# Reading a nanobody interface through its mutations

The target is hypoxanthine phosphoribosyltransferase from Leptospira: MKALFSEERIHNRVDELGREISRDFLGKELILIGVLNGGFIFTADLCRSIAIPHEIDFIGASSYGDEKESSGKIEYTKFLKRSIKGKSVLIVEDIVDTGRTLEFLVNDLMKHQPLSLKIAALFWKKEKANPHLYVDYYGFEIGDEYLVGYGLDHAGMYRNLPYVASLEPDDSKDD

The starting nanobody is: QVQLQESGGGLVQAGGSLRLSCAASGNIRGMSIMGWYRQAPGKEREFVAAILLGGELNYADSVKGRFTISRDNAKNTVYLQMNSLKPEDTAVYYCASIRNDYWGQGTQVTVSS

Folding the sequences together gives this model.
């Protein structure tokens, strides 16, 4: 395991993002939608860095049913409790790569007719991004690293690390 | 910087039709969701229609079946075809890039009974 982003570096960047979001959404009816499970820590820290009044809710989404084959199917594991109609929505993700889950969420949330919809991600794999699914607020650009910590997991483990690390290449043996 | 300009509004009798256009200038590559909103006097701005990611169309219930949103990417233009207009459709209509928070200046649509 190789440490890539220290607790201090993450904290400072989250504070910068919180200030930027506070300025951009001043006077708007803001609601943050944290994406579970990976986004829960980033959402918690980000909302505490946003100085303007806002609502918070969570949604759970996952790829379903693939042990051996990717199904490509996205299913909700948790639904919103709060209305987003007419509100300024900020989706809060841990990591965005190809954006398949995020594209599903964006289209589904738009059906509830928010006033606006923007995306925050702690990590963005910008070179792999869908050109129609840019990230409005991001912590760090990353490559192909397999990340753990700060809410990111491997097999349910490491979410509790206060920093972000990459798993070493030899972490998976036989599949 | 993107600028959005609506046109095609006006006065029309109930049951009539109008076609609104939204011309975009500047770099609109990366704009992912384009839509129309409207605001009647003394009311909140409300959603009308949008073209979602992948081209899926979304409409407010009040306009479903009467309005059609479309897009001509070669001309950087979004359209709203409004048929079977009702006095309740009277409003200023705004074009928006919903993900980018860009808004046009609006075009007035007035439907007389």
């Amino acid at each position: 395991m190789k440490a890539l982003f220290s607790e201090e570096r993450i904290h400072n960047r989250v504070d910068e993002l919180g200030r930027e979001i506070s300025r951009d959404f001043l006077g708007k009816e803001l609601i943050l939608i944290g994406v579970l499970n990976g986004g829960f820590i980033f959402t918690a820290d980000l909302c505490r860095s946003i100085a303007i009044p806002h609502e918070i809710d969570f949604i759970g989404a996952s790829s379903y049913g693939d042990e051996k084959e990717s199904s490509g199917k996205i299913e909700y594991t948790k639904f919103l409790k709060r209305s987003i109609k007419g509100k300024s929505v900020l989706i809060v993700e841990d990591i965005v790569d190809t954006g398949r889950t995020l594209e599903f969420l964006v289209n589904d949330l738009m059906k509830h007719q928010p006033l606006s919809l923007k995306i925050a991600a702690l990590f963005w794999k910008k070179e792999k991004a869908n050109p129609h699914l840019y990230v409005d607020y991001y912590g760090f650009e990353i490559g192909d690293e397999y990340l753990v910590g700060y809410g990111l997991d491997h097999a349910g483990m490491y979410r509790n690390l206060p920093y972000v690390a990459s798993l070493e290449p030899d972490d998976s043996k036989d599949d | 910087q993107v600028q959005l300009q609506e046109s095609g509004g006006g006065l029309v009798q109930a049951g009539g039709s109008l076609r609104l256009s939204c011309a975009a200038s500047g770099n609109i590559r990366g704009m992912s969701i384009m839509g129309w909103y409207r605001q009647a006097p003394g009311k909140e701005r409300e959603f009308v229609a949008a073209i979602l990611l992948g081209g899926e169309l979304n409409y407010a219930d009040s306009v479903k079946g009467r309005f059609t949103i479309s897009r001509d990417n070669a001309k950087n233009t979004v359209y709203l075809q409004m048929n079977s207009l009702k006095p309740e459709d009277t409003a200023v209509y705004y074009c928006a890039s919903i993900r980018n928070d860009y808004w046009g200046q609006g075009t007035q649509v007035t439907v007389s009974s």

Numbering runs sequentially along each chain, without an antibody scheme. Every structure, gain and loss here is a computational estimate, not a measurement.

The site spans a target helix (E103 to K111), a strand (S116 to I119) and neighbouring loops. Initially, binder L52, L53 and I98 lie against the helix, while framework Y37 and F47 meet the loop after it. Binder E56, R99 and D101 form salt bridges with target K111, D136 and K28, respectively.

Mutations always refer to the binder. Each candidate is compared with the parent sequence, the best so far.

## Candidate 1

What do G30N, L52D, I98L and N100S do to predicted recognition of the target? It suffers badly, and the parent sequence stays.

No reliable bound pose emerges. Binder L52 had rested against target N107 and M110, and burying a charged aspartate there could be costly, although any of the mutations might contribute.

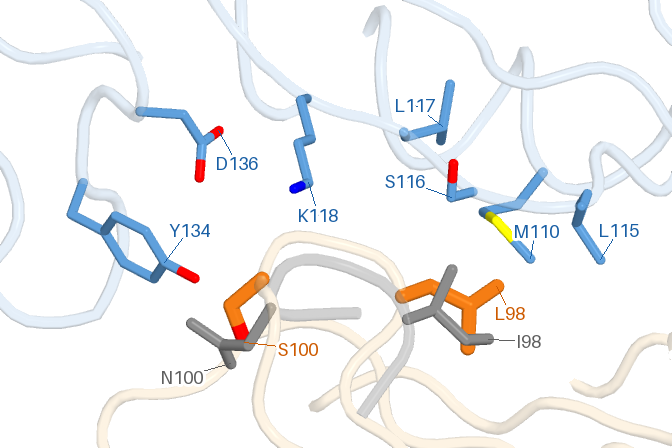
I98L and N100S near target M110, L117 and Y134, with old side chains gray, new ones orange and target residues blue. Each close-up shows one of several predicted models, with close polar atoms joined by dashes; the text follows the consensus of the predictions, so the two can differ.

## Candidate 2

Is predicted binding preserved, improved or reduced following R29Y, M31L and N100S? Improved, and all three are carried forward.

In CDR1, previously detached position 29 now grazes target P131, while 31 still makes no lasting contact. In CDR3, S100 gives up asparagine's hydrogen bond to target Y134, but binder I98 gains a backbone hydrogen bond with target L117. Perhaps the smaller serine lets the loop settle against the strand.

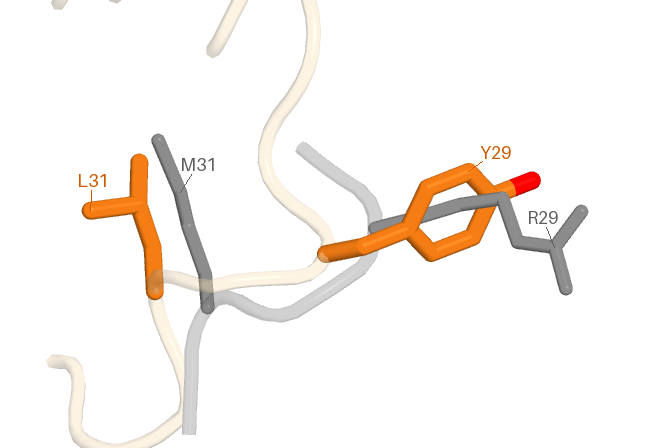
R29Y and M31L, with no target residue close enough to draw.

## Candidate 3

Do L31Y, L53E and N58I improve predicted binding? No, they make it worse.

Binder E53 keeps its backbone bond to target N107 but loses leucine's packing along the helix, and its charge may be unwelcome near target E103. Binder I58 trades a hydrogen bond for packing, and Y31 only brushes target H132. Binder I98 also loses its bond to the strand.

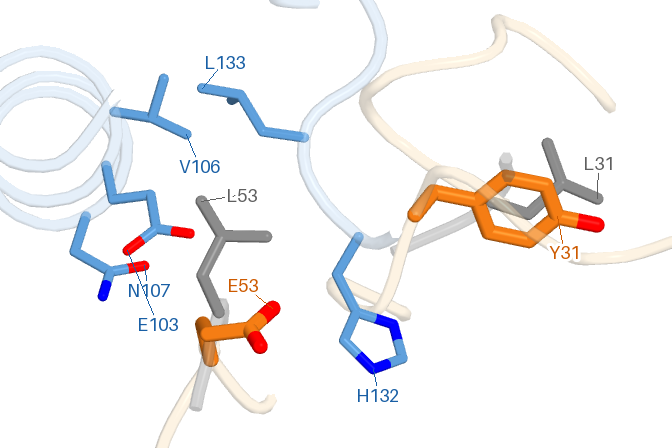
L53E and L31Y with target E103, V106, N107 and H132.

## Candidate 4

Are I33L, L53V and D101A predicted to strengthen or weaken binding? To weaken it greatly.

Alanine at 101 cannot keep the salt bridge to target K28, a plausible cost. The shorter binder V53 touches target H132 but no longer packs against V106 or N107, while binder L33 shifts from target M110 to V106.

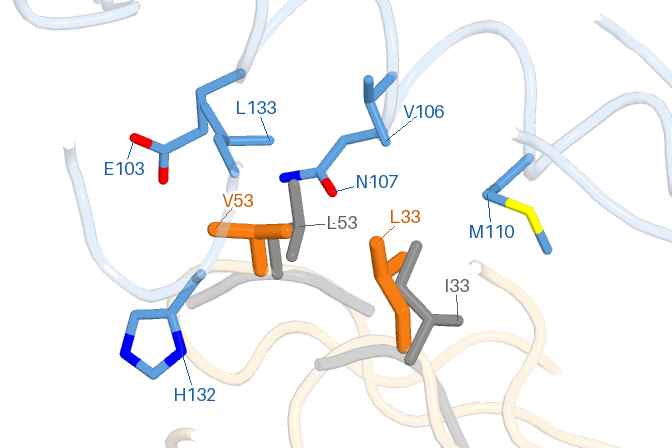
L53V and I33L with target E103, V106, M110 and H132.

## Candidate 5

How does modelled recognition respond to L52H, R99I, S100W and D101Q? It deteriorates sharply.

The complex cannot be placed with confidence. Both CDR3 salt bridges, to target D136 and K28, depend on charges these mutations remove. Isoleucine also lacks the side-chain donors with which arginine can bond to a backbone.

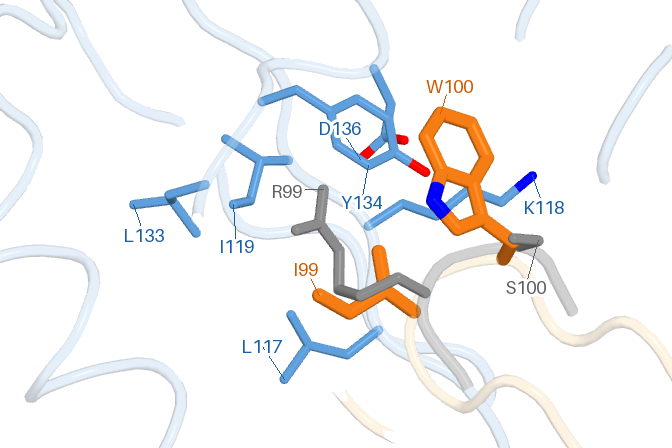
R99I and S100W laid onto the parent's pose, near target L117, K118, Y134 and D136.

## Candidate 6

Following L53F, I98L and R99K, is computed binding preserved, improved or reduced? Greatly reduced.

Binder F53 actually reaches more of the target, and K99 keeps the salt bridge to target D136. Yet L98 and K99 both lose their hydrogen bonds to target L117. Conserving charge and hydrophobicity seems insufficient here; the strand may demand particular shapes.

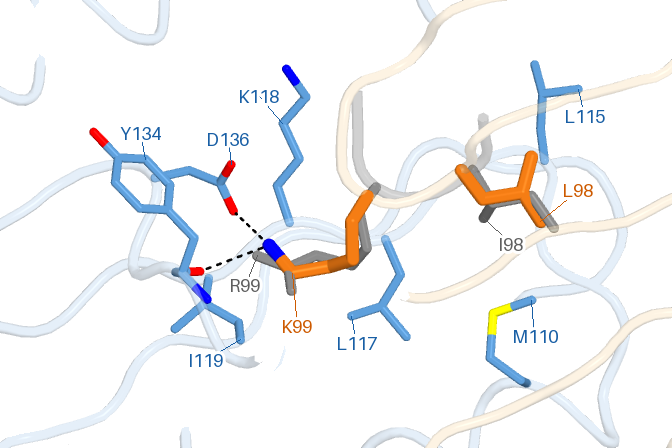
R99K and I98L beside target M110, L117, I119 and D136.

## Candidate 7

Does combining L31F, Y59D and R99M help predicted binding? No, it makes it far worse.

Binder F31 and D59 make no lasting contact. Methionine at 99 packs against target V106 and I119 but forfeits the salt bridge and both hydrogen bonds to the target backbone. Arginine's polar tip probably matters as well as its greasy stem.

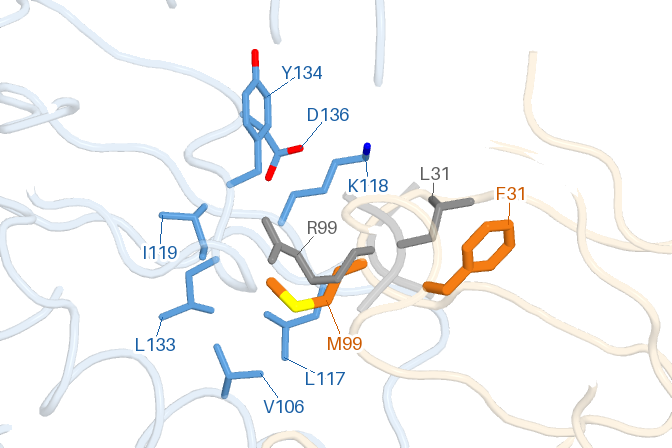
R99M and L31F with target V106, I119, Y134 and D136.

## Candidate 8

Is the I28R, G30S, I33L and N58W variant predicted to bind more strongly or more weakly? More strongly, so it becomes the parent sequence.

Binder W58 replaces a hydrogen bond to the backbone of target M110 with packing against K111, whose long aliphatic stem suits an aromatic face. Binder L33 keeps the contact with target M110, R28 skims target P131, and S30 stands clear. No single mutation can claim the gain.

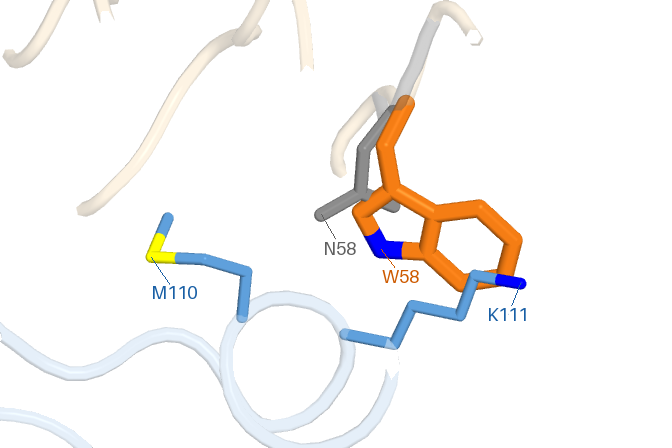
N58W beside target M110 and K111.

## Candidate 9

What effect do R28K, L52N and W58F have on predicted recognition? It suffers.

Binder F58 broadens its contacts, but K28 drifts clear of the target. Binder N52 exchanges packing across target N107, M110 and K111 for a hydrogen bond to N107, and its neighbour L53 loses helix contacts. This patch appears to prefer hydrophobic cover.

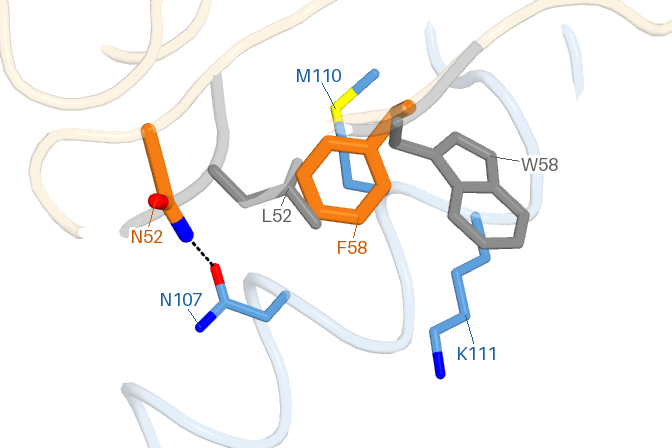
W58F and L52N against target N107, M110 and K111.

## Candidate 10

Do R28I, L33I and E56I preserve, improve or reduce modelled binding? They reduce it substantially.

Contacts at 28 and 33 look unchanged, but isoleucine at 56 abolishes the salt bridge to target K111. Binder L52 also loses contact with target N107 and M110, and extra contacts from binder W58 apparently fail to compensate.

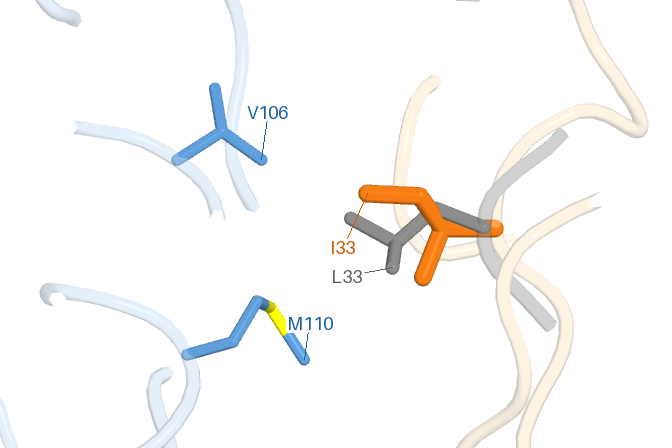
L33I near target V106 and M110.

## Candidate 11

Should we expect better binding from R28S, Y29R and L33I? No, the prediction is much worse.

In the parent sequence, binder Y29 now lies against target L133 and Y134; arginine keeps only Y134. Binder S28 loses a slight touch on target P131, and I33 still meets M110. These modest changes do not fully explain so large a drop.

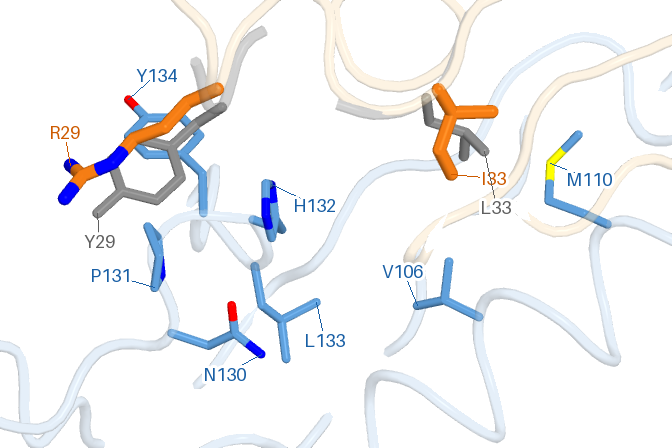
Y29R and L33I with target M110, L133 and Y134.

## Candidate 12

Are Y29G, L53Q and E56P predicted to tighten or loosen binding? To loosen it markedly.

Glycine leaves no ring to cover target L133 and Y134. Polar Q53 in the binder gives up the helix packing and the backbone bond to target N107, and proline cannot pair with target K111. Several supports vanish together.

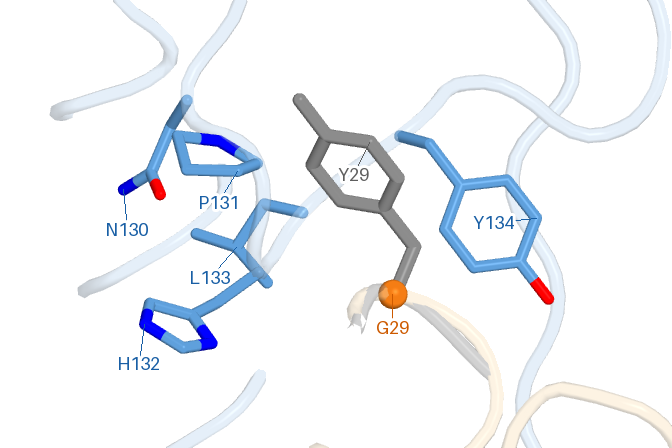
Y29G beside target P131, H132, L133 and Y134.

## Candidate 13

How does computed recognition fare with I98A, R99K and S100E? Far worse.

There is no trustworthy pose to inspect. Alanine would shrink the side chain that meets target M110 and S116, lysine offers fewer hydrogen bonds than arginine, and glutamate adds a negative charge in the vicinity of target D136.

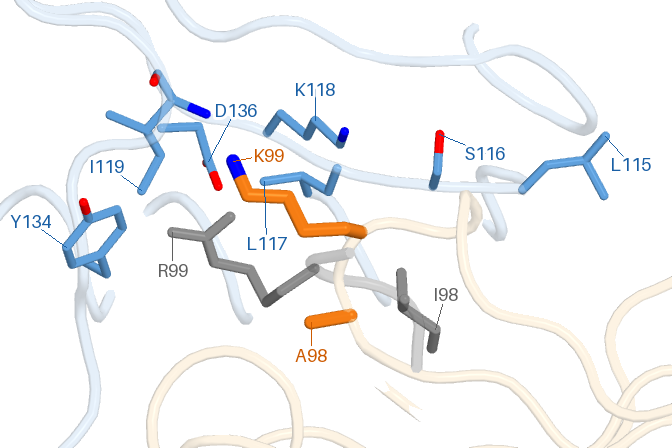
R99K and I98A laid onto the parent's pose, near target S116, L117 and D136.

## Candidate 14

Is predicted binding preserved, improved or reduced after Y29R, L33D and L53Y? Heavily reduced.

With no dependable pose, we reason from the parent sequence. Aspartate would put a charge against hydrophobic target M110, and position 29 again loses its ring. The effect of tyrosine at 53, between target V106 and H132, cannot be separated out.

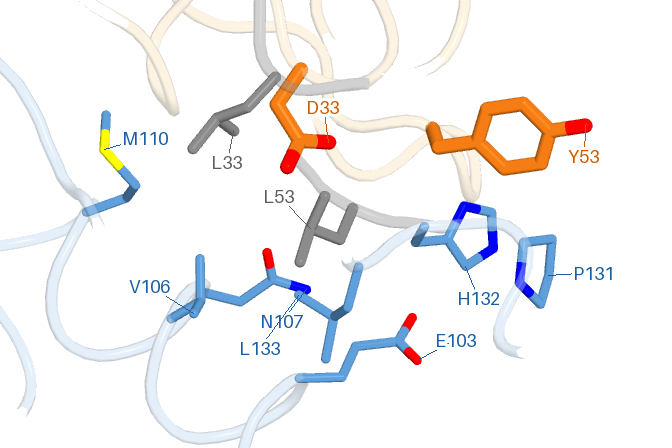
L53Y and L33D laid onto the parent's pose, near target V106, M110 and H132.

## Candidate 15

Do S32I, L33V, G54L and R99P improve modelled binding? No, they worsen it severely.

The binder finds no convincing placement. Proline removes arginine's bonds to target L117, Y134 and D136 and constrains CDR3. Valine shortens the reach toward target M110, while added bulk at 32 and 54 may crowd target H132.

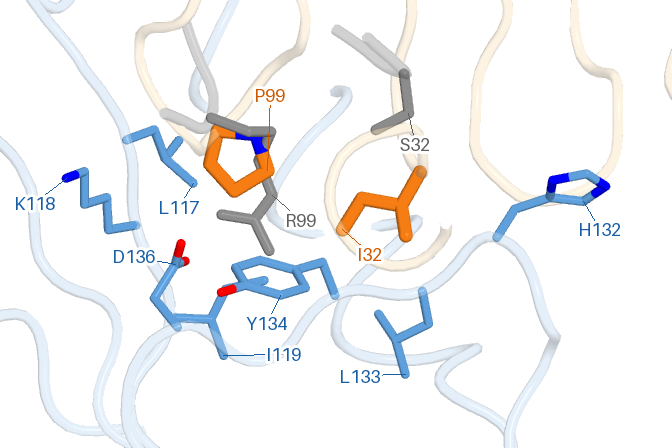
R99P and S32I with target L117, H132, Y134 and D136.

## Candidate 16

Is the A50S, L53F and I98M variant predicted to strengthen or weaken binding? To weaken it considerably.

The pose is too uncertain to show why. Serine adds polarity near target M110, phenylalanine adds bulk beside the helix, and flexible methionine replaces a β-branched isoleucine, a type well suited to strand pairing.

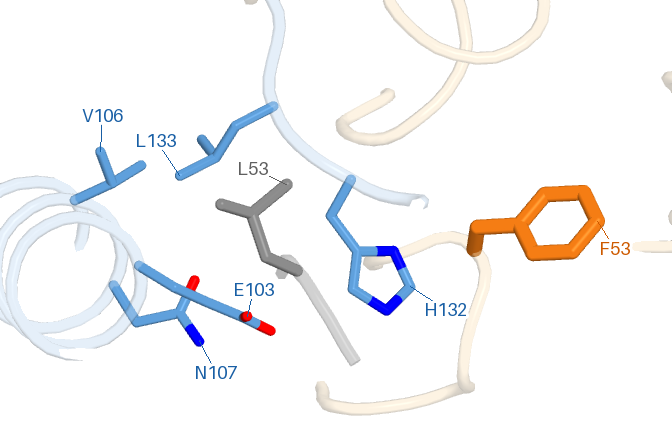
L53F laid onto the parent's pose, beside target E103, V106 and H132.

## Candidate 17

What do S32A, L53Y and W58Y mean for predicted recognition? It improves, and all three are kept.

Binder Y58 still packs against target K111 and adds a hydrogen bond to its backbone. Binder Y53 retains most of leucine's contacts, suggesting that candidate 14's trouble lay in its other mutations. Binder A32 gives up a hydrogen bond to target H132, which is evidently dispensable in this combination.

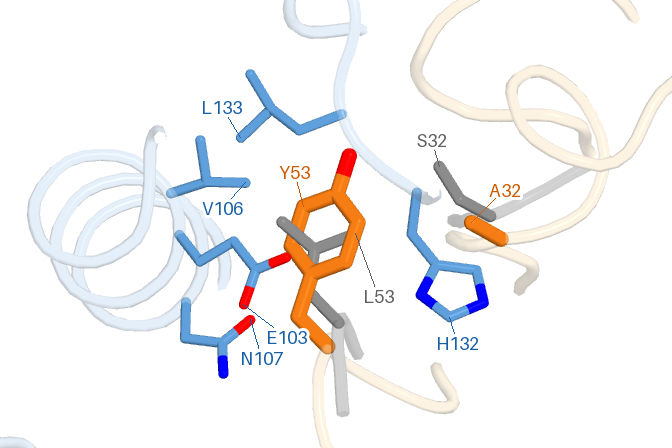
L53Y and S32A with target E103, V106, N107 and H132.

## What this target asks of a binder

Candidate 17 is the best overall, with a confidently modelled interface and far better predicted binding than the start. It combines the mutations of candidates 2, 8 and 17.

Its sequence is: QVQLQESGGGLVQAGGSLRLSCAASGNRYSLALMGWYRQAPGKEREFVAAILYGGELYYADSVKGRFTISRDNAKNTVYLQMNSLKPEDTAVYYCASIRSDYWGQGTQVTVSS

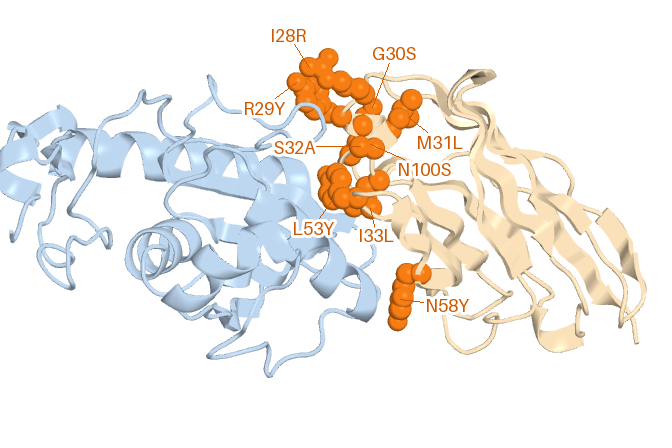
The final complex, with the target pale blue, the binder pale orange and side chains that differ from the start as orange spheres.

Since mutations always came in groups, preferences at single positions are inferences. The predictions favor keeping binder I98 and R99 against the target strand: isoleucine for packing and backbone pairing, arginine for backbone hydrogen bonds and the salt bridge to target D136. Every candidate replacing either fared much worse, even with leucine or lysine.

Along the helix, they favor leucines at binder 33 and 52 over target M110, with tyrosines at 53 and 58. Binder Y29 covers the target loop from P131 to Y134, where binder R28 adds a hydrogen bond. Acidic binder E56 and D101 pair with target K111 and K28, while framework Y37, F47 and W103 pack around target Q113 and L115.

The predictions discourage charged or small polar side chains at binder 33, 52 and 53, removing the ring at 29, and sacrificing salt bridges for extra packing.